# Shaping a nanobody against a peptidoglycan binding-like domain

A serine sits just past the end of a helix on this target, in a loop that continues through tyrosine, glycine and proline. The target is a peptidoglycan binding-like domain-containing protein from Nostocales, possibly a single domain of it, and the binder is a nanobody of 123 residues.

Target sequence: MSANVQTSQSLPTLQSGNTGEAVRYLQRILNCLSYGPVATDANFGPQTETAVKNFQSNYPPLAVDGVVGSQTWWQIVRVFADSSFCNNSAK

Starting nanobody: QVKLEESGGGSVQAGGSLRLSCAASGHISGFSFMGWFRQVPGKEREGVARINTAFGGTWYADSVRDRFTISQDNAKNTVYLQMNSLKLEDTAIYYCTLEMFSPRGGRRTSEVWGQGTQVTVSS

In silico complex, binder last:
Amino acid sequence: MSANVQTSQSLPTLQSGNTGEAVRYLQRILNCLSYGPVATDANFGPQTETAVKNFQSNYPPLAVDGVVGSQTWWQIVRVFADSSFCNNSAK
Amino acid sequence: QVKLEESGGGSVQAGGSLRLSCAASGHISGFSFMGWFRQVPGKEREGVARINTAFGGTWYADSVRDRFTISQDNAKNTVYLQMNSLKLEDTAIYYCTLEMFSPRGGRRTSEVWGQGTQVTVSS
């Protein structure tokens, strides 16, 4: 069990135009939390950006800017960890 | 105290349709999601469908996508699950759920479950 980090860290900042598996992971989480549907194509496009902004608007301290930085990641991960739908579906 | 009032369900032949309803009453604060889980005895329960009541976003398990539709009537705090093209494997107890979240900290403040509604699909 290696949860030594905090900090920020390890997750990359994601925004429009980015690609890769971290984007796909974000897309699956957003869909499971019912902020989608967005394609899970590992391309951060307009649908993904809208879903991120909708998530951010439910958590007022976050800037509603469509950018998944450390604060947005932290909220997404906490909400994901508390969700029975997402934890079961992620299997 | 939030309570869920479930209706619908019953028995139907394969290929048939049923509509489940779930009405929430009581004080709802923050933002919420409503939806259904189902459970076959002896197996883990699984999520079926869920709707974000603020933004209308939906989620469906792959096994029901394109056959089930979740919708809401916000004036009545009620969600509906239209189940079409039912298969034998859809037989289960269906539980309506309500999840409420505090904006601060992103933590779930409440999780409410209905009593469950049997759906039986026969050939």

All structures and effects on binding described here are computed predictions, not laboratory measurements. Numbering runs sequentially along each chain and follows no antibody scheme.

That serine is target S34, which the starting nanobody meets with F33, R50 and N52. Binder F31 and F55 lie against target N58, while binder F37 and W59 rest on target F85. Each mutant is made from and compared with the working design, the best one so far. Substitutions are always in the binder.

## CDR3 and the phenylalanines of CDR1 and CDR2

Problem: What does G106→Y do in CDR3?

Solution: The modelled interface deteriorates. The glycine only grazes target Y59, Q75, R78 and V79, and with tyrosine there the nanobody has no reliable placement. In this sequence context, a large ring may restrict the loop or crowd its neighbours.

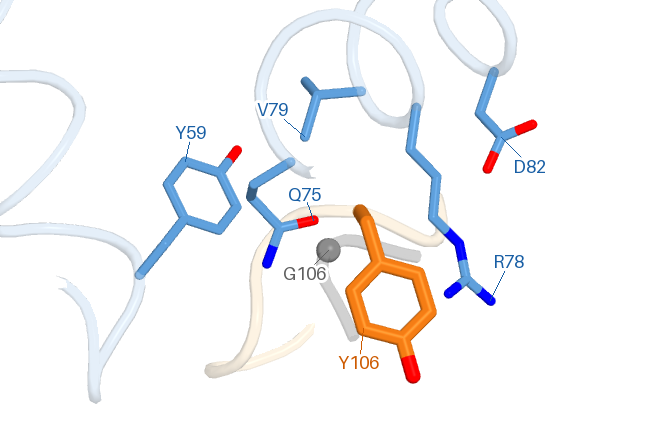
G106→Y near target Y59, Q75, R78 and V79, with the old side chain gray, the new one orange and target residues blue. The close-ups each come from a single predicted structure, whose polar contacts are dashed; only those that persist from model to model count as bonds in the text.

Problem: How do M100→K and T109→S fare together in CDR3?

Solution: The pair is predicted to be damaging. Neither original residue touches the target consistently, yet the mutant's position becomes uncertain. Contacts do not explain this, and neither substitution can be singled out.

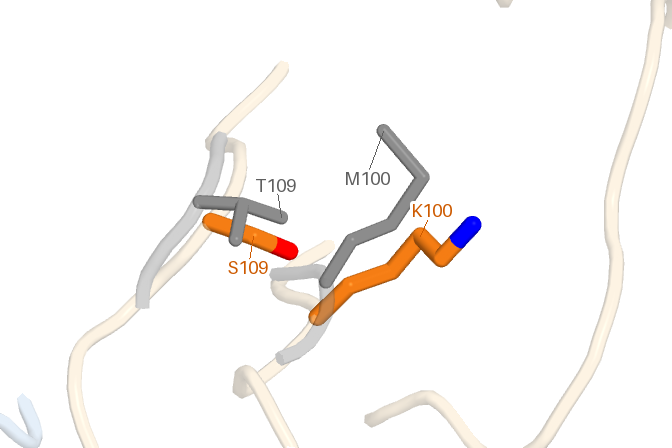
M100→K and T109→S, with no target residue close enough to be drawn.

Problem: What follows from E99→R, a charge reversal in CDR3?

Solution: It is predicted to be strongly deleterious. E99 only brushes target S84 and F85, but the arginine mutant finds no convincing fit. A longer, positive side chain may disturb a loop that already carries several arginines.

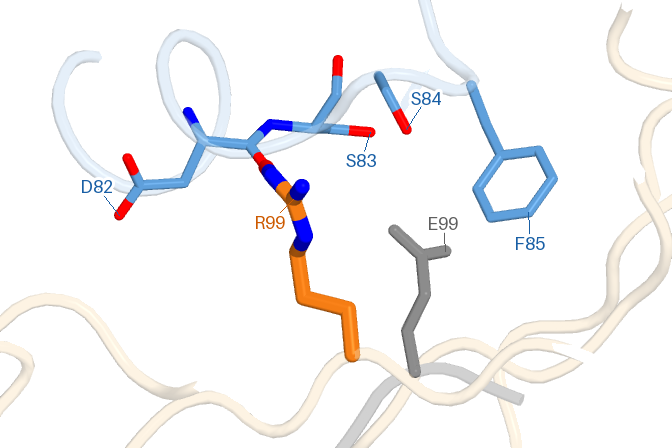
E99→R beside target D82, S83, S84 and F85.

Problem: What is the effect of F55→G in CDR2?

Solution: The change is predicted to be damaging. The phenylalanine lies against target Y35, N54 and N58, and without it the complex is poorly defined. Glycine has no side chain to offer these residues, which probably leaves the patch unoccupied.

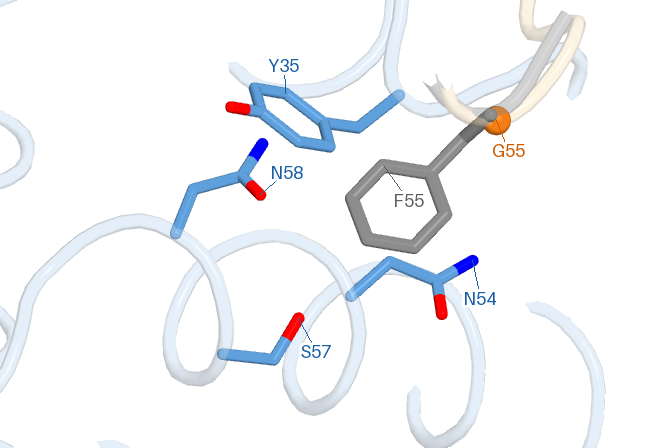
F55→G with target Y35, N54, S57 and N58.

Problem: How does the complex respond to F33→E in CDR1?

Solution: The modelled interface deteriorates. F33 covers target S34 and Y35, whereas the glutamate mutant cannot be placed with confidence. A carboxylate is costly to take out of water and is probably a poor replacement for that flat, nonpolar surface.

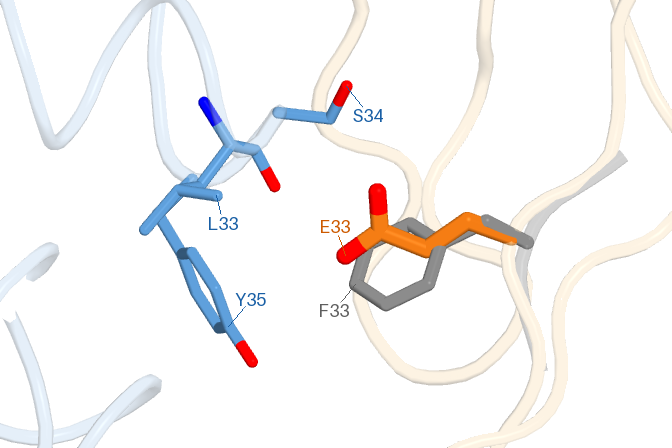
F33→E next to target L33, S34 and Y35.

Problem: What about G106→N in CDR3?

Solution: This substitution is predicted to be deleterious. As with tyrosine, the glycine's glancing contacts give way to an uncertain arrangement. Asparagine is much smaller, so bulk alone seems an incomplete explanation, and the starting loop may favor glycine's flexibility.

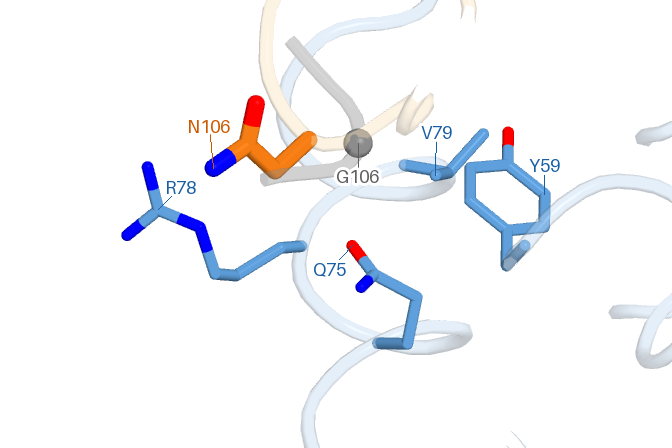
G106→N among target Y59, Q75, R78 and V79.

## Around target N58 and Y59

Problem: What happens when F55→Q in CDR2 is combined with G106→Y in CDR3?

Solution: The modelled interface improves, and this mutant becomes the working design. Q55 gives up the ring's packing on target Y35 and N58 but stays against N54, hydrogen bonding to its backbone and to S57 and N58. An amide both donates and accepts hydrogen bonds, which suits this polar stretch of helix.

Y106 forms a hydrogen bond to the backbone of target P60, while binder G105 loses its backbone bond to target R78. Since G106→Y alone is predicted to be damaging, the gain seems to require Q55, although the glutamine is never tried by itself.

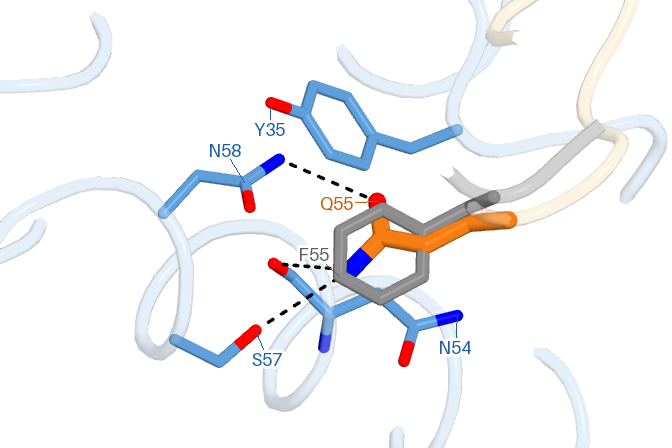
F55→Q with target Y35, N54, S57 and N58.

Problem: Where does F31→I in CDR1 lead?

Solution: It is predicted to be severely damaging. F31 rests on target N58 and Y59, and the isoleucine mutant has no dependable docking position. Both side chains are hydrophobic, so the reach and flat shape of the ring probably matter.

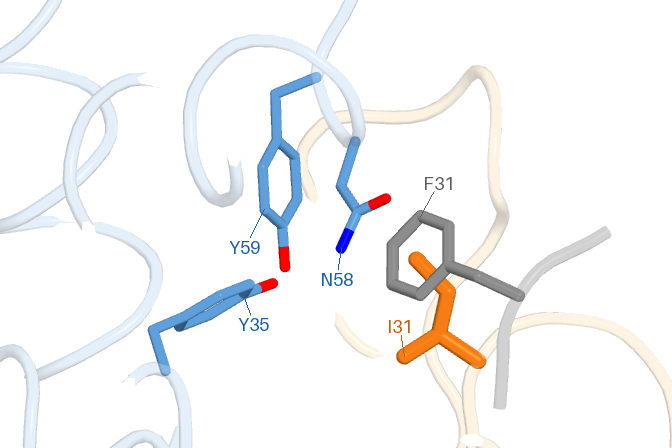
F31→I near target Y35, N58 and Y59.

Problem: What comes of pairing F33→N in CDR1 with T97→E in CDR3?

Solution: The modelled interface deteriorates sharply. F33 sits on target S34 and Y35, T97 just reaches target F85, and the mutant's placement is unresolved. Losing the ring is a plausible cause, given F33→E, but the added charge at 97 may contribute.

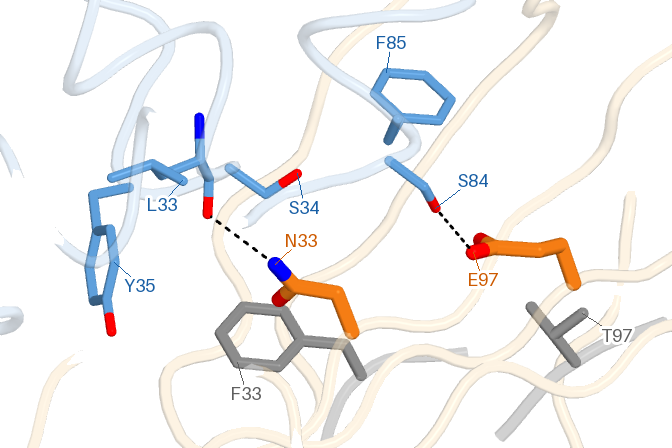
F33→N and T97→E with target L33, S34, Y35, S84 and F85.

Problem: How does F101→L in CDR3 perform?

Solution: It is predicted to be advantageous and is carried forward. The phenylalanine hardly meets target Y59, whereas leucine nestles against both N58 and Y59, perhaps because its smaller, branched shape fits more closely.

The neighbours adjust too. Binder F31 loses its packing on target Y59, while Y106 gains packing on target W74 and a hydrogen bond from its own backbone to target R78.

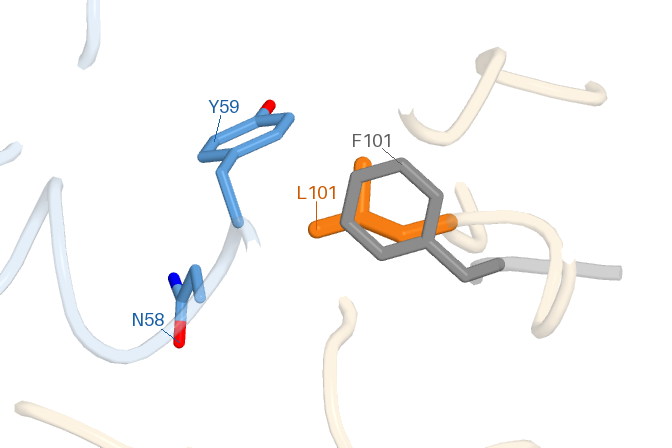
F101→L beside target N58 and Y59.

## The face over the target's S34 loop

Problem: What does W59→S bring to CDR2?

Solution: The modelled interface improves greatly, and the serine joins the working design. Tryptophan lies against target C32, F85 and S89. Serine keeps the contacts with C32 and F85 and adds hydrogen bonds to the backbone of target N31, C32 and S34, as well as to the S34 side chain.

Helix ends often expose backbone groups that lack partners, and a small hydroxyl can probably approach them where a bulky ring cannot. The gain comes despite the loss of binder Y106's backbone bond to target R78.

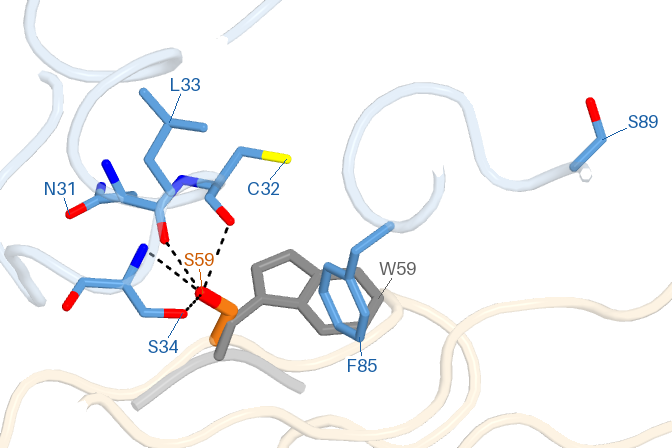
W59→S with target N31, C32, L33, S34, F85 and S89.

Problem: What is the result of R50→Y in CDR2?

Solution: The prediction is strongly deleterious. R50 hydrogen bonds to target S34 and the backbone of L33 while leaning on F85. With tyrosine, no trustworthy complex emerges. A rigid ring probably cannot reproduce arginine's combination of a flexible stem and a tip rich in hydrogen bond donors.

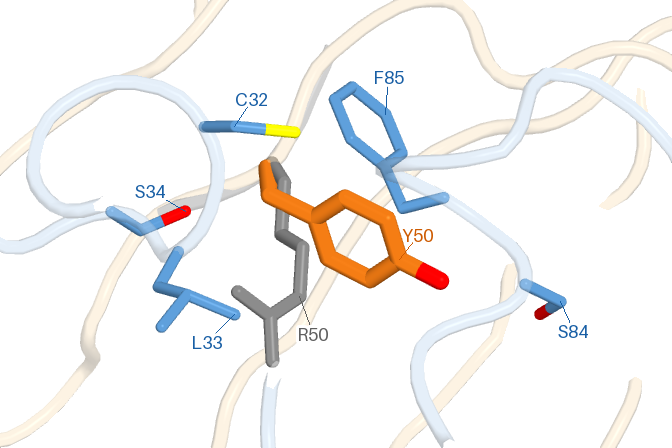
R50→Y, laid onto the earlier design's pose, with target C32, L33, S34, S84 and F85.

Problem: How do F33→D in CDR1 and T58→K in CDR2 work out together?

Solution: They are predicted to be highly damaging. F33 covers target S34 and Y35, and binder T58 makes a backbone-to-backbone hydrogen bond with target G36. The mutant has no clear placement. Lysine could in principle keep that bond, so suspicion falls on the lost ring, but the two effects are not separated.

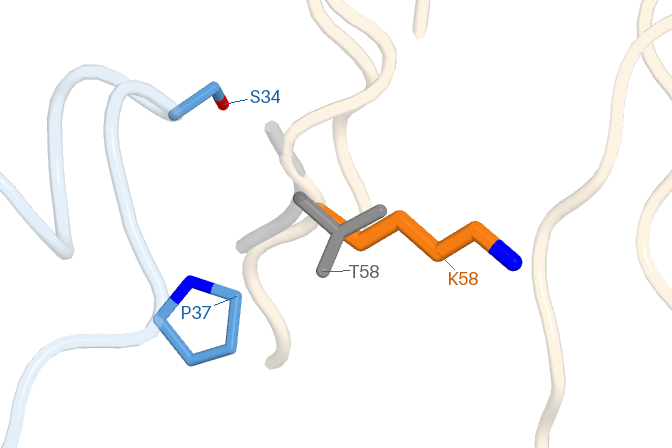
T58→K near target S34 and P37.

## The CDR3 arginines and the CDR2 contacts

Problem: What does R108→F do in CDR3?

Solution: It is predicted to be neutral, and the working design keeps R108. Neither side chain makes lasting contact with the target, which probably explains why such different chemistry matters so little.

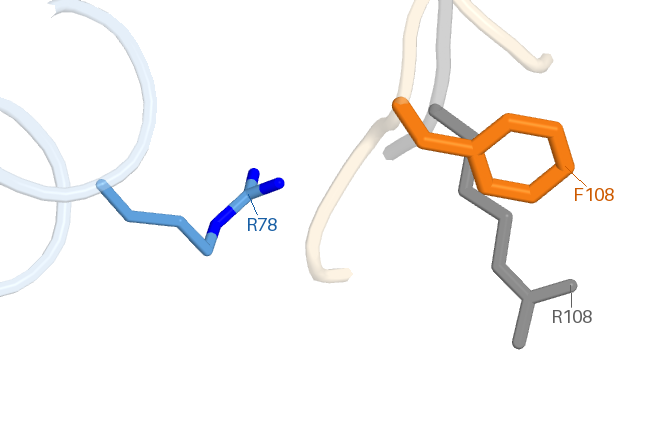
R108→F with target R78.

Problem: And R107→H, one position earlier?

Solution: This is predicted to be tolerated, with no gain, so arginine stays. R107 hydrogen bonds to the backbone of target N58 and lies along Y59 and P60. Histidine retains only the Y59 packing, suggesting that the other contacts contribute little.

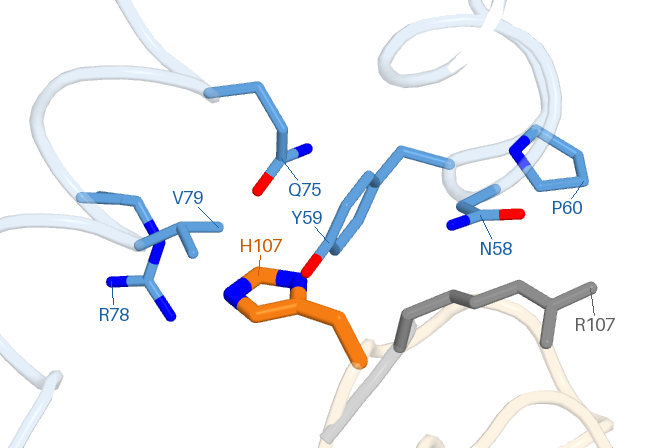
R107→H among target N58, Y59, P60, Q75, R78 and V79.

Problem: What is the consequence of N52→L in CDR2?

Solution: The modelled interface deteriorates badly. N52 presses against target S34 and hydrogen bonds to its backbone, while the leucine mutant cannot be positioned reliably. Leucine has a similar shape but no polar tip, so it probably leaves that backbone group without a partner.

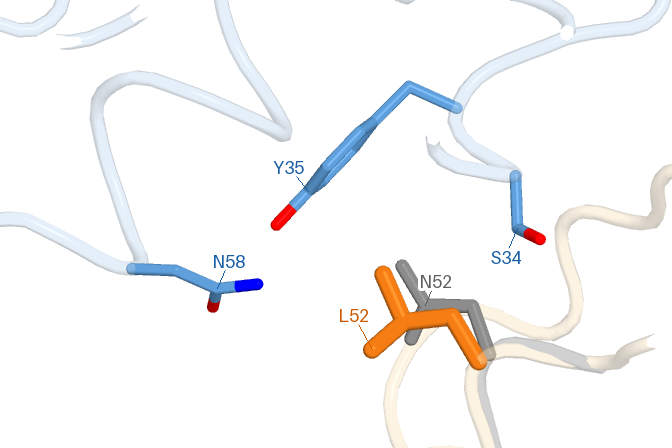
N52→L beside target S34, Y35 and N58.

Problem: What do G57→S in CDR2 and R107→I in CDR3 do in combination?

Solution: The pair is predicted to be deleterious. Binder G57 only skims target S34 and G36, whereas the new serine sits against S34 and Y35 and bonds to the G36 backbone. I107 gives up the arginine's contacts and merely grazes target R78.

Binder Q55 also loses its hydrogen bonds to target N54, S57 and N58. That loss may outweigh the new contacts, though it cannot be pinned on either substitution.

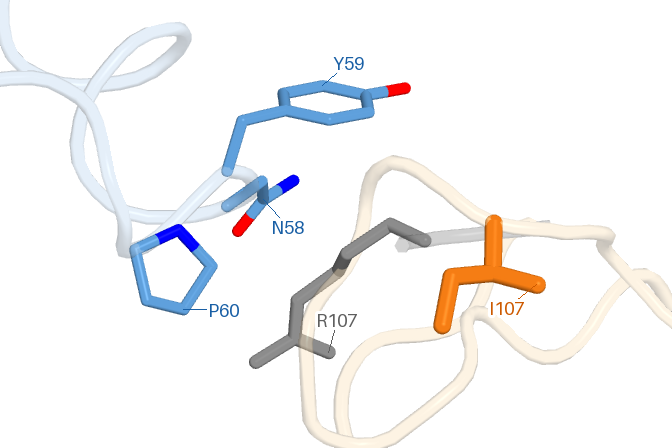
R107→I with target N58, Y59 and P60.

Problem: How does CDR2 behave with both R50→V and Q55→H?

Solution: The modelled interface deteriorates severely, and the nanobody shifts on the target. V50 lands on target W74, away from the arginine's partners L33, S34 and F85. H55 has no stable contact in place of the glutamine's bonds to target N54, S57 and N58.

Binder F31 also leaves target N58, and binder N52 and S59 lose their bonds to the target S34 backbone. Removing both polar anchors plausibly frees the nanobody to move, but their shares are unknown.

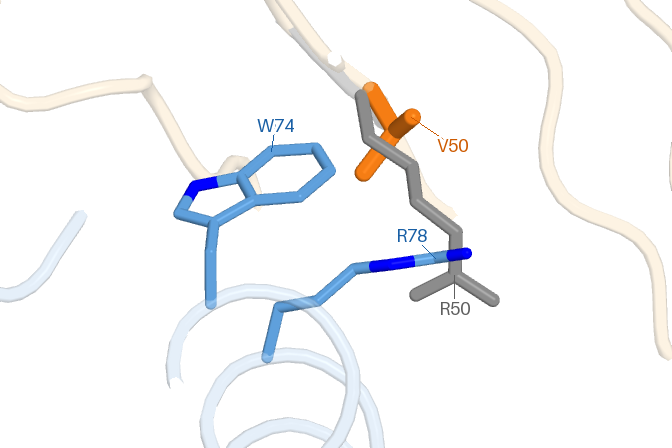
R50→V near target W74 and R78, with the old binder laid onto the new pose.

Problem: What does R107→V change in CDR3?

Solution: The modelled interface holds about level, and the working design stays as it is. Valine makes no persistent contact, abandoning target N58, Y59 and P60. Together with the histidine mutant, this suggests that the arginine's contacts are dispensable.

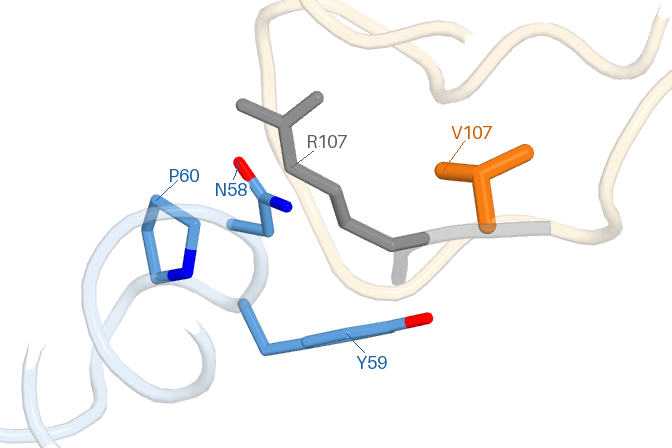
R107→V next to target N58, Y59 and P60.

## The whole interface

The best design overall carries F55→Q, W59→S, F101→L and G106→Y. Its interface is confidently modelled and is predicted to be far better than the starting one.

Final nanobody: QVKLEESGGGSVQAGGSLRLSCAASGHISGFSFMGWFRQVPGKEREGVARINTAQGGTSYADSVRDRFTISQDNAKNTVYLQMNSLKLEDTAIYYCTLEMLSPRGYRRTSEVWGQGTQVTVSS

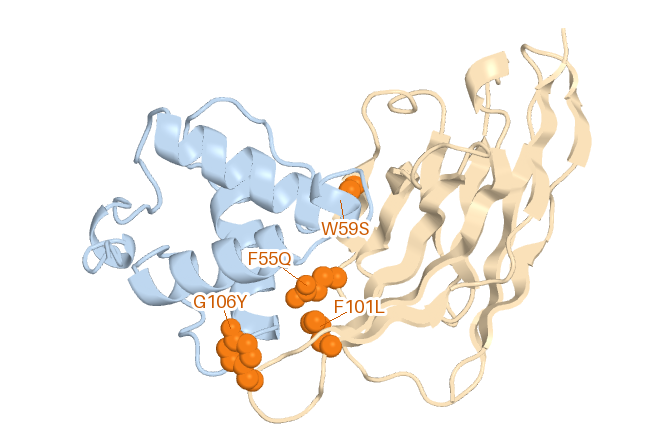
The final complex, with the target pale blue, the binder pale orange and the side chains that differ from the start as orange spheres.

At the target's S34 loop, the predictions favor hydrogen bonding with a close fit. That means a long donor side chain at binder R50, an amide at N52 and a small hydroxyl at S59. Binder F33 supplies an aromatic cover for target S34 and Y35, and the T58 backbone pairs with target G36. Framework F37 rests on target S84 and F85, although no mutant probes its importance.

Around target N58, the predictions favor a ring at binder 31, a compact hydrophobic leucine at 101 and a glutamine at 55 that reaches target N54, S57 and N58. Tyrosine at 106 is supported only alongside that glutamine. Binder positions 107 and 108 appear permissive.

The predictions argue against acidic or polar replacements for binder F33, isoleucine at 31, losing R50, a nonpolar residue at 52, glycine at 55, a bulky ring at 59 and charge reversal at 99. Extra contacts are no guarantee of a better modelled interface, particularly when existing hydrogen bonds disappear with them.